Student: The target is a type III secretion protein from Halomonadaceae, or possibly one domain of it, and the site lies across its helices. The binder is a nanobody, and each chain is numbered sequentially.

Target: MNAPDQDACELLHRLGHLHLKGGNPQRALVLLLLASKMFPEHPGLLHTLIDAFIATGQTQRALNAIDALARTQIAPAHLELLRSKALWADGDITSARGHFNRYLDQRGES

Starting binder: EVQLVESGGGVVQPGGSLRLSCAASGFTSSNPFSYWYRQAAGIERELIASILDDDNIRYVDSVKGRFTISRDNSENTMYLQMNSLRAEDTGLYYCARFNFGLFITSDLDEYWGQGTLVTVSS

This is the structural model for those sequences.
Amino acid sequence: MNAPDQDACELLHRLGHLHLKGGNPQRALVLLLLASKMFPEHPGLLHTLIDAFIATGQTQRALNAIDALARTQIAPAHLELLRSKALWADGDITSARGHFNRYLDQRGES
Amino acid sequence: EVQLVESGGGVVQPGGSLRLSCAASGFTSSNPFSYWYRQAAGIERELIASILDDDNIRYVDSVKGRFTISRDNSENTMYLQMNSLRAEDTGLYYCARFNFGLFITSDLDEYWGQGTLVTVSS
């Protein structure tokens, strides 16, 4: 990816993040999906995209993106937290509690 | 503004009891995941008890049978009843609460109190 493409990806990511903070998750998702086409497995972008999927009710897409994030150097405990958050938002409270307990168990093990 | 305030710490002899309280304000979720940590000097914080709902309560082995976590009817105050206290229980006790209701900002989804000191000494 050349420098102008990298700059455009960064801009789209920043705008998507601002729209999430501003309570506009559908608009954020459009911008973040565009950025993800340019740099599909960038860890920072994946984090923001996961938040946008959760906020728009797209739970399976959030879980798929969390699995993609697992291929990076992210702590296993953090993945459990993200899964818990996605499942809680989906209304699967039993599964969310299970993942949160795994998060609590693992966050002291690094 | 979200706040957690611990209270109830103090000095107690071995075998004694203390009841810690954690008052929460500013939270919008009615079903929070709440837990207690403790930290002795020079040691990492240790998760000691969690309450994810009335049927999902967990304790670390070192406090099982001695400590009881609970919450009031409004779920705005969490308690830790500590019985049969030992010298190794000395430390700062922090309550924490996880907020699933908001998913951004640069802020953590997890909130902590400032800690209340428990000293168990003869």

Tutor: Every structure and outcome here comes from computational prediction, with nothing measured in an assay.

Student: Binder Phe100, in CDR3, rests on target Ser84, Lys85 and Trp88, while binder Ile104 has no steady partner. Which way does p.Phe100Trp/p.Ile104Leu shift affinity?

Tutor: Downward; predicted affinity drops, so the start remains the running best. No reliable pose emerges. Tryptophan may be too bulky here, but the mutations are not separated.

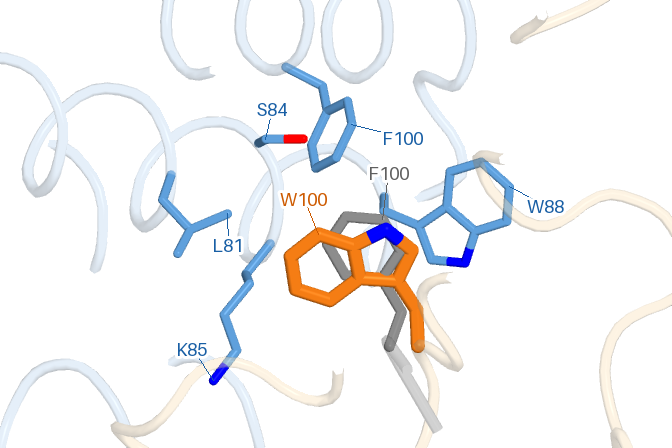
Mutation p.Phe100Trp is shown with the old side chain gray, the new one orange, and target Leu81, Ser84, Lys85, Trp88 and Phe100 blue. Dashes in these pictures mark polar contacts in a single prediction; a bond that most other predictions lack is treated as absent in the text.

Student: Binder Asn56, in CDR2, lies against target Arg97 and hydrogen-bonds to target Asn101. Would p.Asn56Asp help or hurt?

Tutor: It is predicted to help greatly, and becomes the running best. Aspartate keeps those contacts and adds a salt bridge to Arg97. The gain probably comes from supplying a complementary charge with almost no change in shape.

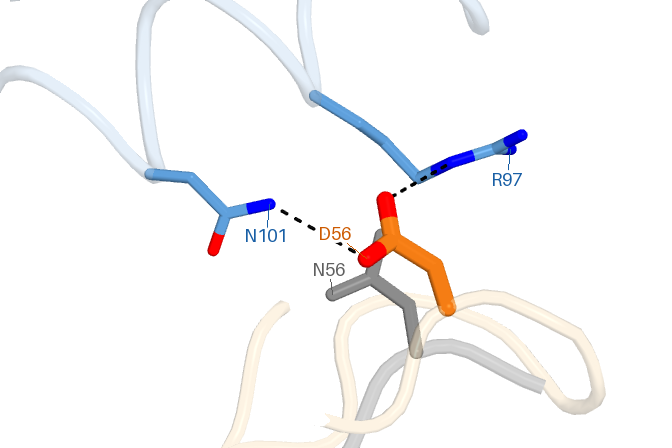
Mutation p.Asn56Asp is shown with target Arg97 and Asn101.

Student: Binder Arg58 leans on target Asn101, and binder Ser106 grazes target Asp51 and Lys85. True or false: p.Arg58Lys/p.Ser106Glu weakens binding.

Tutor: False; predicted binding barely shifts, and the running best stands. The lysine still meets Asn101, while the glutamate hydrogen-bonds to target His17 and pairs with target Lys21. Such polar contacts may only repay the cost of shedding water.

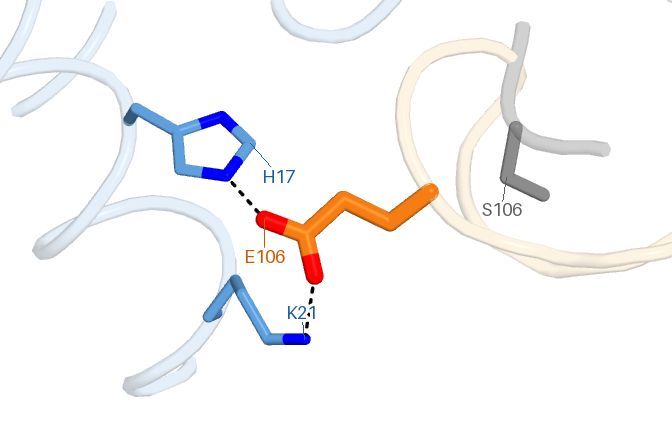
Mutation p.Ser106Glu is shown with target His17 and Lys21.

Student: Binder Thr105 and Ser106 both brush target Asp51 and Lys85. In what direction, if any, would p.Thr105Asp/p.Ser106Ala move binding?

Tutor: Modelled binding stays put, so neither is kept. The aspartate finds no lasting partner, and the alanine skims target Tyr103. The backbone of binder Gly101 and Leu102 gains hydrogen bonds to target Lys85, without evident benefit.

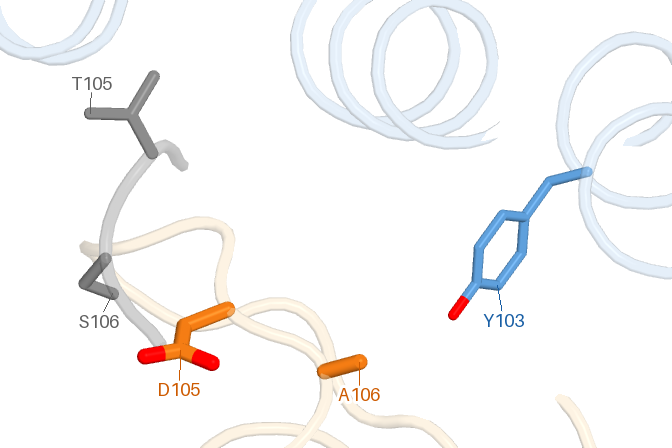
Mutations p.Thr105Asp/p.Ser106Ala appear near target Tyr103, with the old binder laid onto the new pose.

Student: In the running best, Asn31 has no steady contact and Leu108 touches target Leu81. Predict how p.Asn31Met/p.Leu108Ile shifts affinity.

Tutor: In neither direction; computed affinity is about the same, and the variant is set aside. Neither new side chain holds onto the target, suggesting that the leucine's contact matters little.

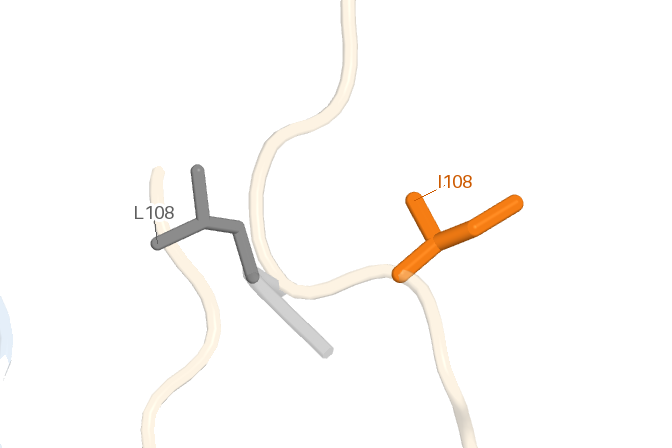
Mutation p.Leu108Ile appears with the old binder laid onto the new pose and no target residue close enough to draw.

Student: Binder Leu108 touches target Leu81, and binder Glu110 forms a salt bridge with target Arg107. Would p.Leu108Val/p.Glu110Tyr help or hurt?

Tutor: It hurts badly in the prediction and is dropped. The binder cannot be placed with confidence. Tyrosine lacks the charge that pairs with Arg107, a plausible cause, though both positions change together.

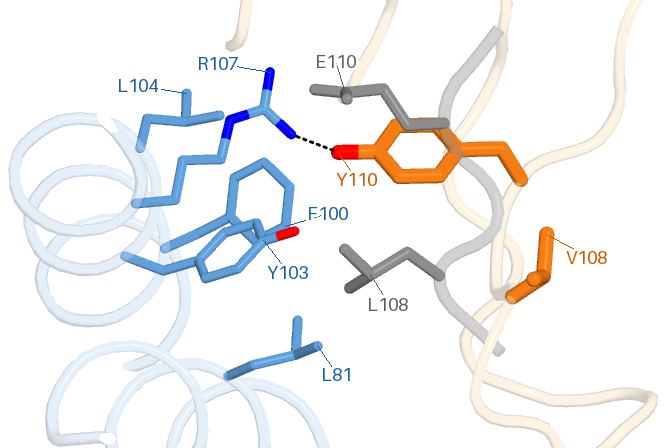
Mutations p.Leu108Val/p.Glu110Tyr are shown with target Leu81, Phe100, Tyr103, Leu104 and Arg107.

Student: Binder Leu52 sits against target Arg97 and Phe100, and the binder's own Phe100 against target Ser84, Lys85 and Trp88. True or false: p.Leu52Tyr/p.Phe100Gln weakens binding.

Tutor: True; predicted binding is far weaker, with no dependable pose, and neither is kept. Tyrosine may crowd its neighbours, and polar glutamine may cover Trp88 poorly.

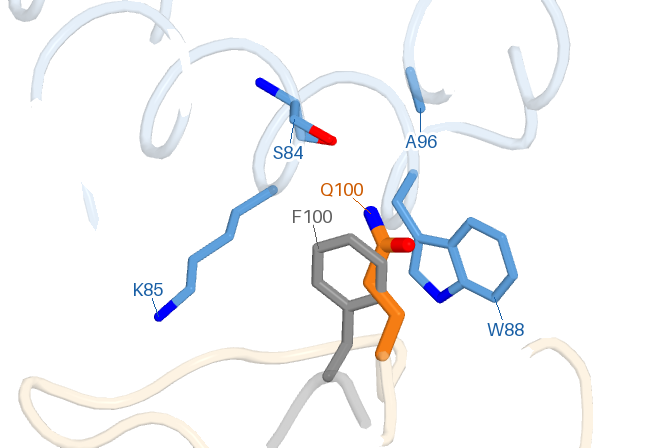
Mutation p.Phe100Gln is laid onto the earlier pose beside target Ser84, Lys85, Trp88 and Ala96.

Student: Where, if anywhere, would p.Leu52Phe alone move binding, given that leucine's contact with target Arg97 and Phe100?

Tutor: Sharply downward in the model, so leucine stays. The ring meets target Trp88, Ile93 and Arg97, while binder Phe33 loses its hold on Trp88 and Arg97. An aromatic at binder position 52 seems to displace its neighbour, which could also contribute to the tyrosine result.

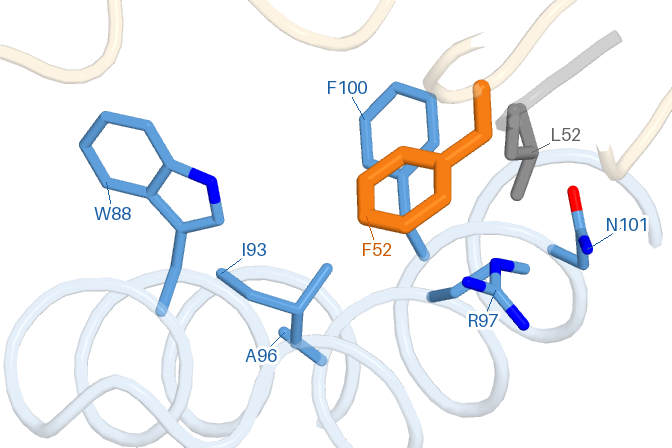
Mutation p.Leu52Phe is shown with target Trp88, Ile93, Ala96, Arg97, Phe100 and Asn101.

Student: Binder Asp53 forms a salt bridge with target Arg97, and binder Leu108 touches target Leu81. Which way does p.Asp53Ser/p.Leu108Val shift affinity?

Tutor: Upward; predicted affinity rises, and both join the running best. Serine touches Arg97 without the bridge, valine has no steady contact, and binder Ile104 reaches target Asp51. These contacts do not clearly explain the gain, though binder Asp56 may already satisfy Arg97. With valine tolerated here, p.Glu110Tyr looks the likelier cause of that earlier loss.

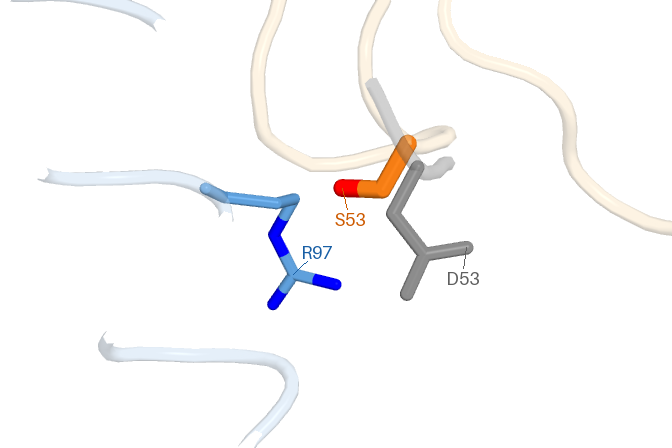
Mutation p.Asp53Ser is shown with target Arg97.

Student: Binder Ser34, in CDR1, makes no consistent target contact. Would p.Ser34Met help or hurt?

Tutor: It is expected to hurt severely, so serine stays. Methionine also has no partner on the target, but the pose shifts: binder Tyr37, Leu47 and Leu52 lose target Arg107, Leu104 and Phe100, respectively, despite new contacts elsewhere. The larger side chain probably disturbs the nanobody's own packing.

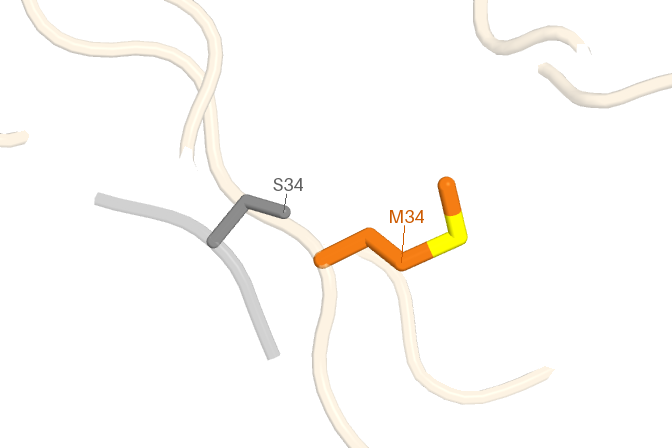
Mutation p.Ser34Met is shown with no target residue close enough to draw.

Student: Binder Leu102 only grazes target Asp51. True or false: p.Leu102Val weakens binding.

Tutor: False; computed binding hardly changes, and leucine is retained. Valine makes no steady contact, although binder Asp107 gains a salt bridge to target Lys21. The side chain at 102 seems to contribute little.

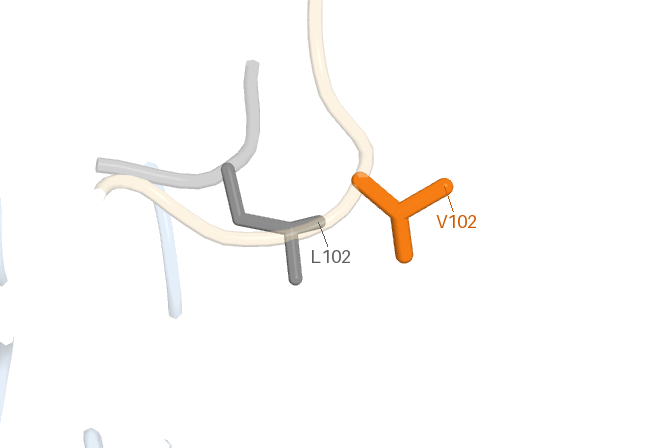
Mutation p.Leu102Val appears with the old binder laid onto the new pose and no target residue within drawing range.

Student: Binder Ser50 skims target Asn101 and Leu104. Binder Thr105 touches target His47 and hydrogen-bonds to target Asp51 through backbone and side chain. In what direction, if any, would p.Ser50Asn/p.Thr105His move binding?

Tutor: Downward, by prediction, so the running best stands. The asparagine hydrogen-bonds to Asn101 and binder Arg58 gains polar contacts, but the histidine leaves Asp51 for target Lys21. Losing threonine's hydrogen bonds may outweigh the gains, though neither mutation is isolated.

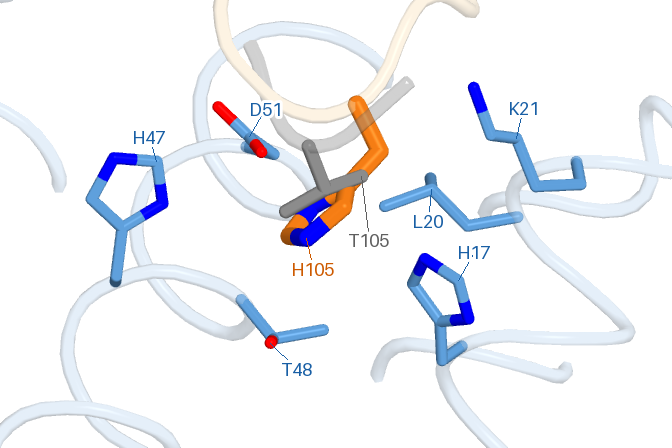
Mutation p.Thr105His is shown with target His17, Leu20, Lys21, His47, Thr48 and Asp51.

Student: Binder Phe33 nestles among target Trp88, Arg97 and Phe100. Predict how p.Phe33Leu shifts affinity.

Tutor: Downward; modelled affinity falls steeply, and phenylalanine stays. No trustworthy pose remains. Leucine is also hydrophobic, so this patch probably needs the ring's breadth and flat face.

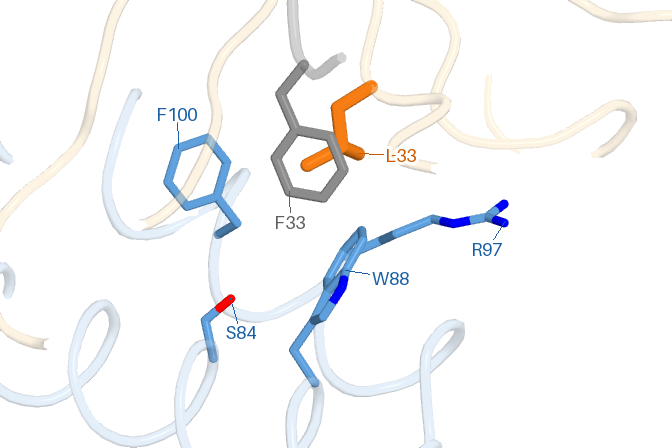
Mutation p.Phe33Leu is shown with target Ser84, Trp88, Arg97 and Phe100.

Student: Binder Ser53 rests against target Arg97. Would p.Ser53Glu help or hurt?

Tutor: Neither, really, in the prediction, so serine remains. Glutamate touches Arg97 without forming a salt bridge, consistent with this position not needing a negative charge.

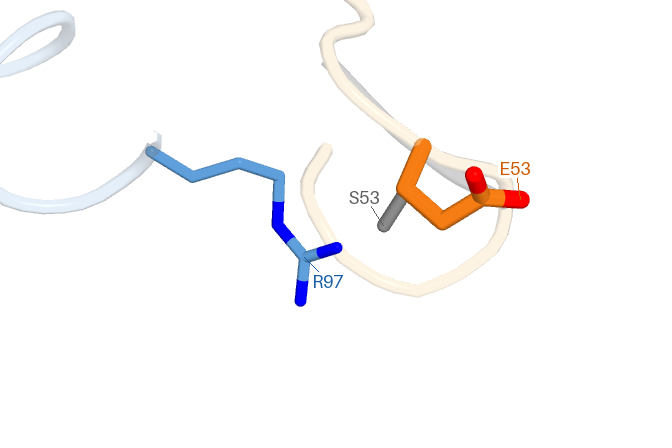
Mutation p.Ser53Glu is shown with target Arg97.

Student: Binder Phe33 contacts target Trp88, Arg97 and Phe100, while binder Asp56 bonds with target Arg97 and Asn101. True or false: p.Phe33Asp/p.Asp56Ser weakens binding.

Tutor: True; predicted binding is much weaker, and the variant is discarded. Its placement is uncertain. It removes both the ring and the charge that the single mutations favor, so either loss could contribute.

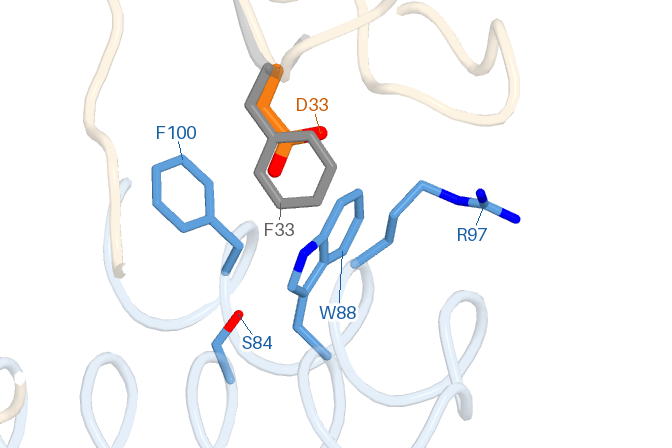
Mutation p.Phe33Asp is laid onto the earlier pose beside target Ser84, Trp88, Arg97 and Phe100.

Student: Binder Phe100 lies on target Ser84, Lys85 and Trp88, and binder Phe103 on target Leu20 and Asp51. Which way, if any, would p.Phe100Ile/p.Phe103Tyr move binding?

Tutor: Upward in the model, making this the running best. Isoleucine keeps the old contacts and also reaches target Phe100. Tyrosine moves onto target Ile54, Ala55 and Lys85, and the backbone of binder Leu102 hydrogen-bonds to that lysine. A compact branched side chain and a relocated ring may seat CDR3 better, but neither earns the credit alone.

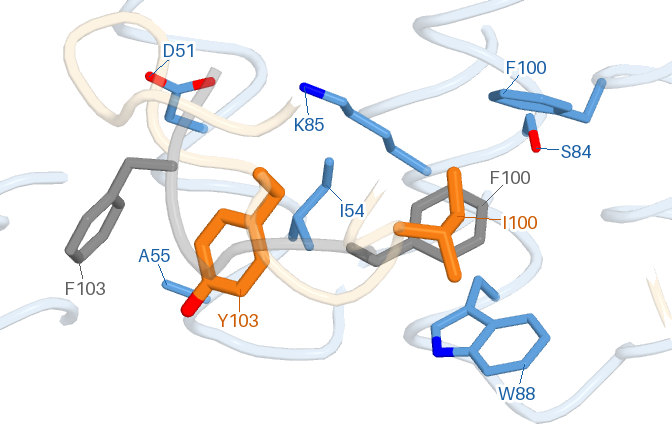
Mutations p.Phe100Ile/p.Phe103Tyr are shown with target Asp51, Ile54, Ala55, Ser84, Lys85, Trp88 and Phe100.

Student: Binder Ser53 still touches target Arg97. Predict how p.Ser53Pro shifts affinity.

Tutor: Downward; expected affinity drops greatly, and serine is kept. No convincing pose is found. Proline restricts the backbone and lacks an amide hydrogen, so it may distort a CDR2 loop that accommodates serine, aspartate and glutamate.

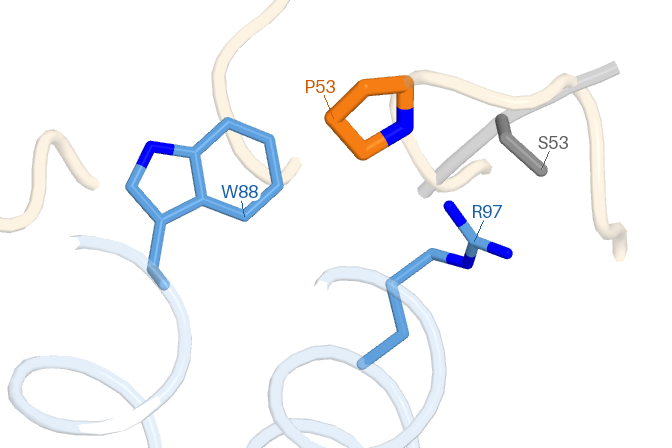
Mutation p.Ser53Pro is laid onto the earlier pose beside target Trp88 and Arg97.

Student: Which design is best overall?

Tutor: The one carrying p.Asp53Ser/p.Asn56Asp/p.Phe100Ile/p.Phe103Tyr/p.Leu108Val. It is predicted to bind far better than the start, with a confidently modelled interface.

Final binder: EVQLVESGGGVVQPGGSLRLSCAASGFTSSNPFSYWYRQAAGIERELIASILSDDDIRYVDSVKGRFTISRDNSENTMYLQMNSLRAEDTGLYYCARFNIGLYITSDVDEYWGQGTLVTVSS

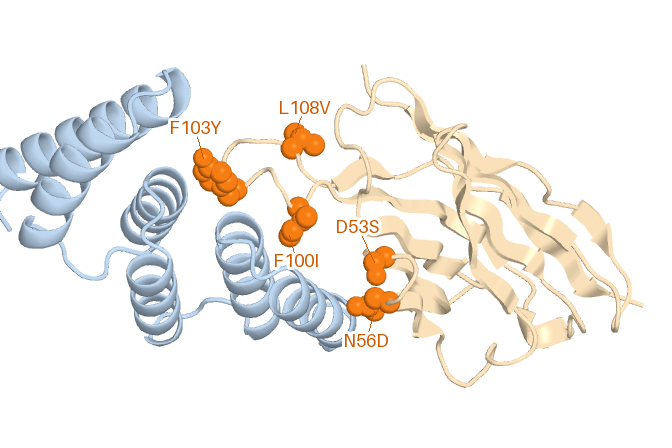
The final complex shows the target pale blue, the binder pale orange, and side chains that differ from the start as orange spheres.

Student: What does this target want from a binder?

Tutor: The predictions favor closely fitted hydrophobic side chains around target Trp88, Arg97 and Phe100: an aromatic ring at binder position 33, leucine at 52, and isoleucine at 100, accompanied by tyrosine at 103 over target Ile54 and Ala55.

Around that core they favor acidic residues facing the target's positive charges, most clearly binder Asp56 against target Arg97, and probably binder Glu110 against target Arg107. Binder Thr105 appears useful for hydrogen bonding to target Asp51. Binder Asp107 and Asp109 pair with target Lys21 and Lys85, though no variant tests them.

They disfavor losing the ring at binder position 33, adding bulk at 34, an aromatic at 52 and proline at 53. Extra polar contacts at the rim do not reliably improve predicted binding.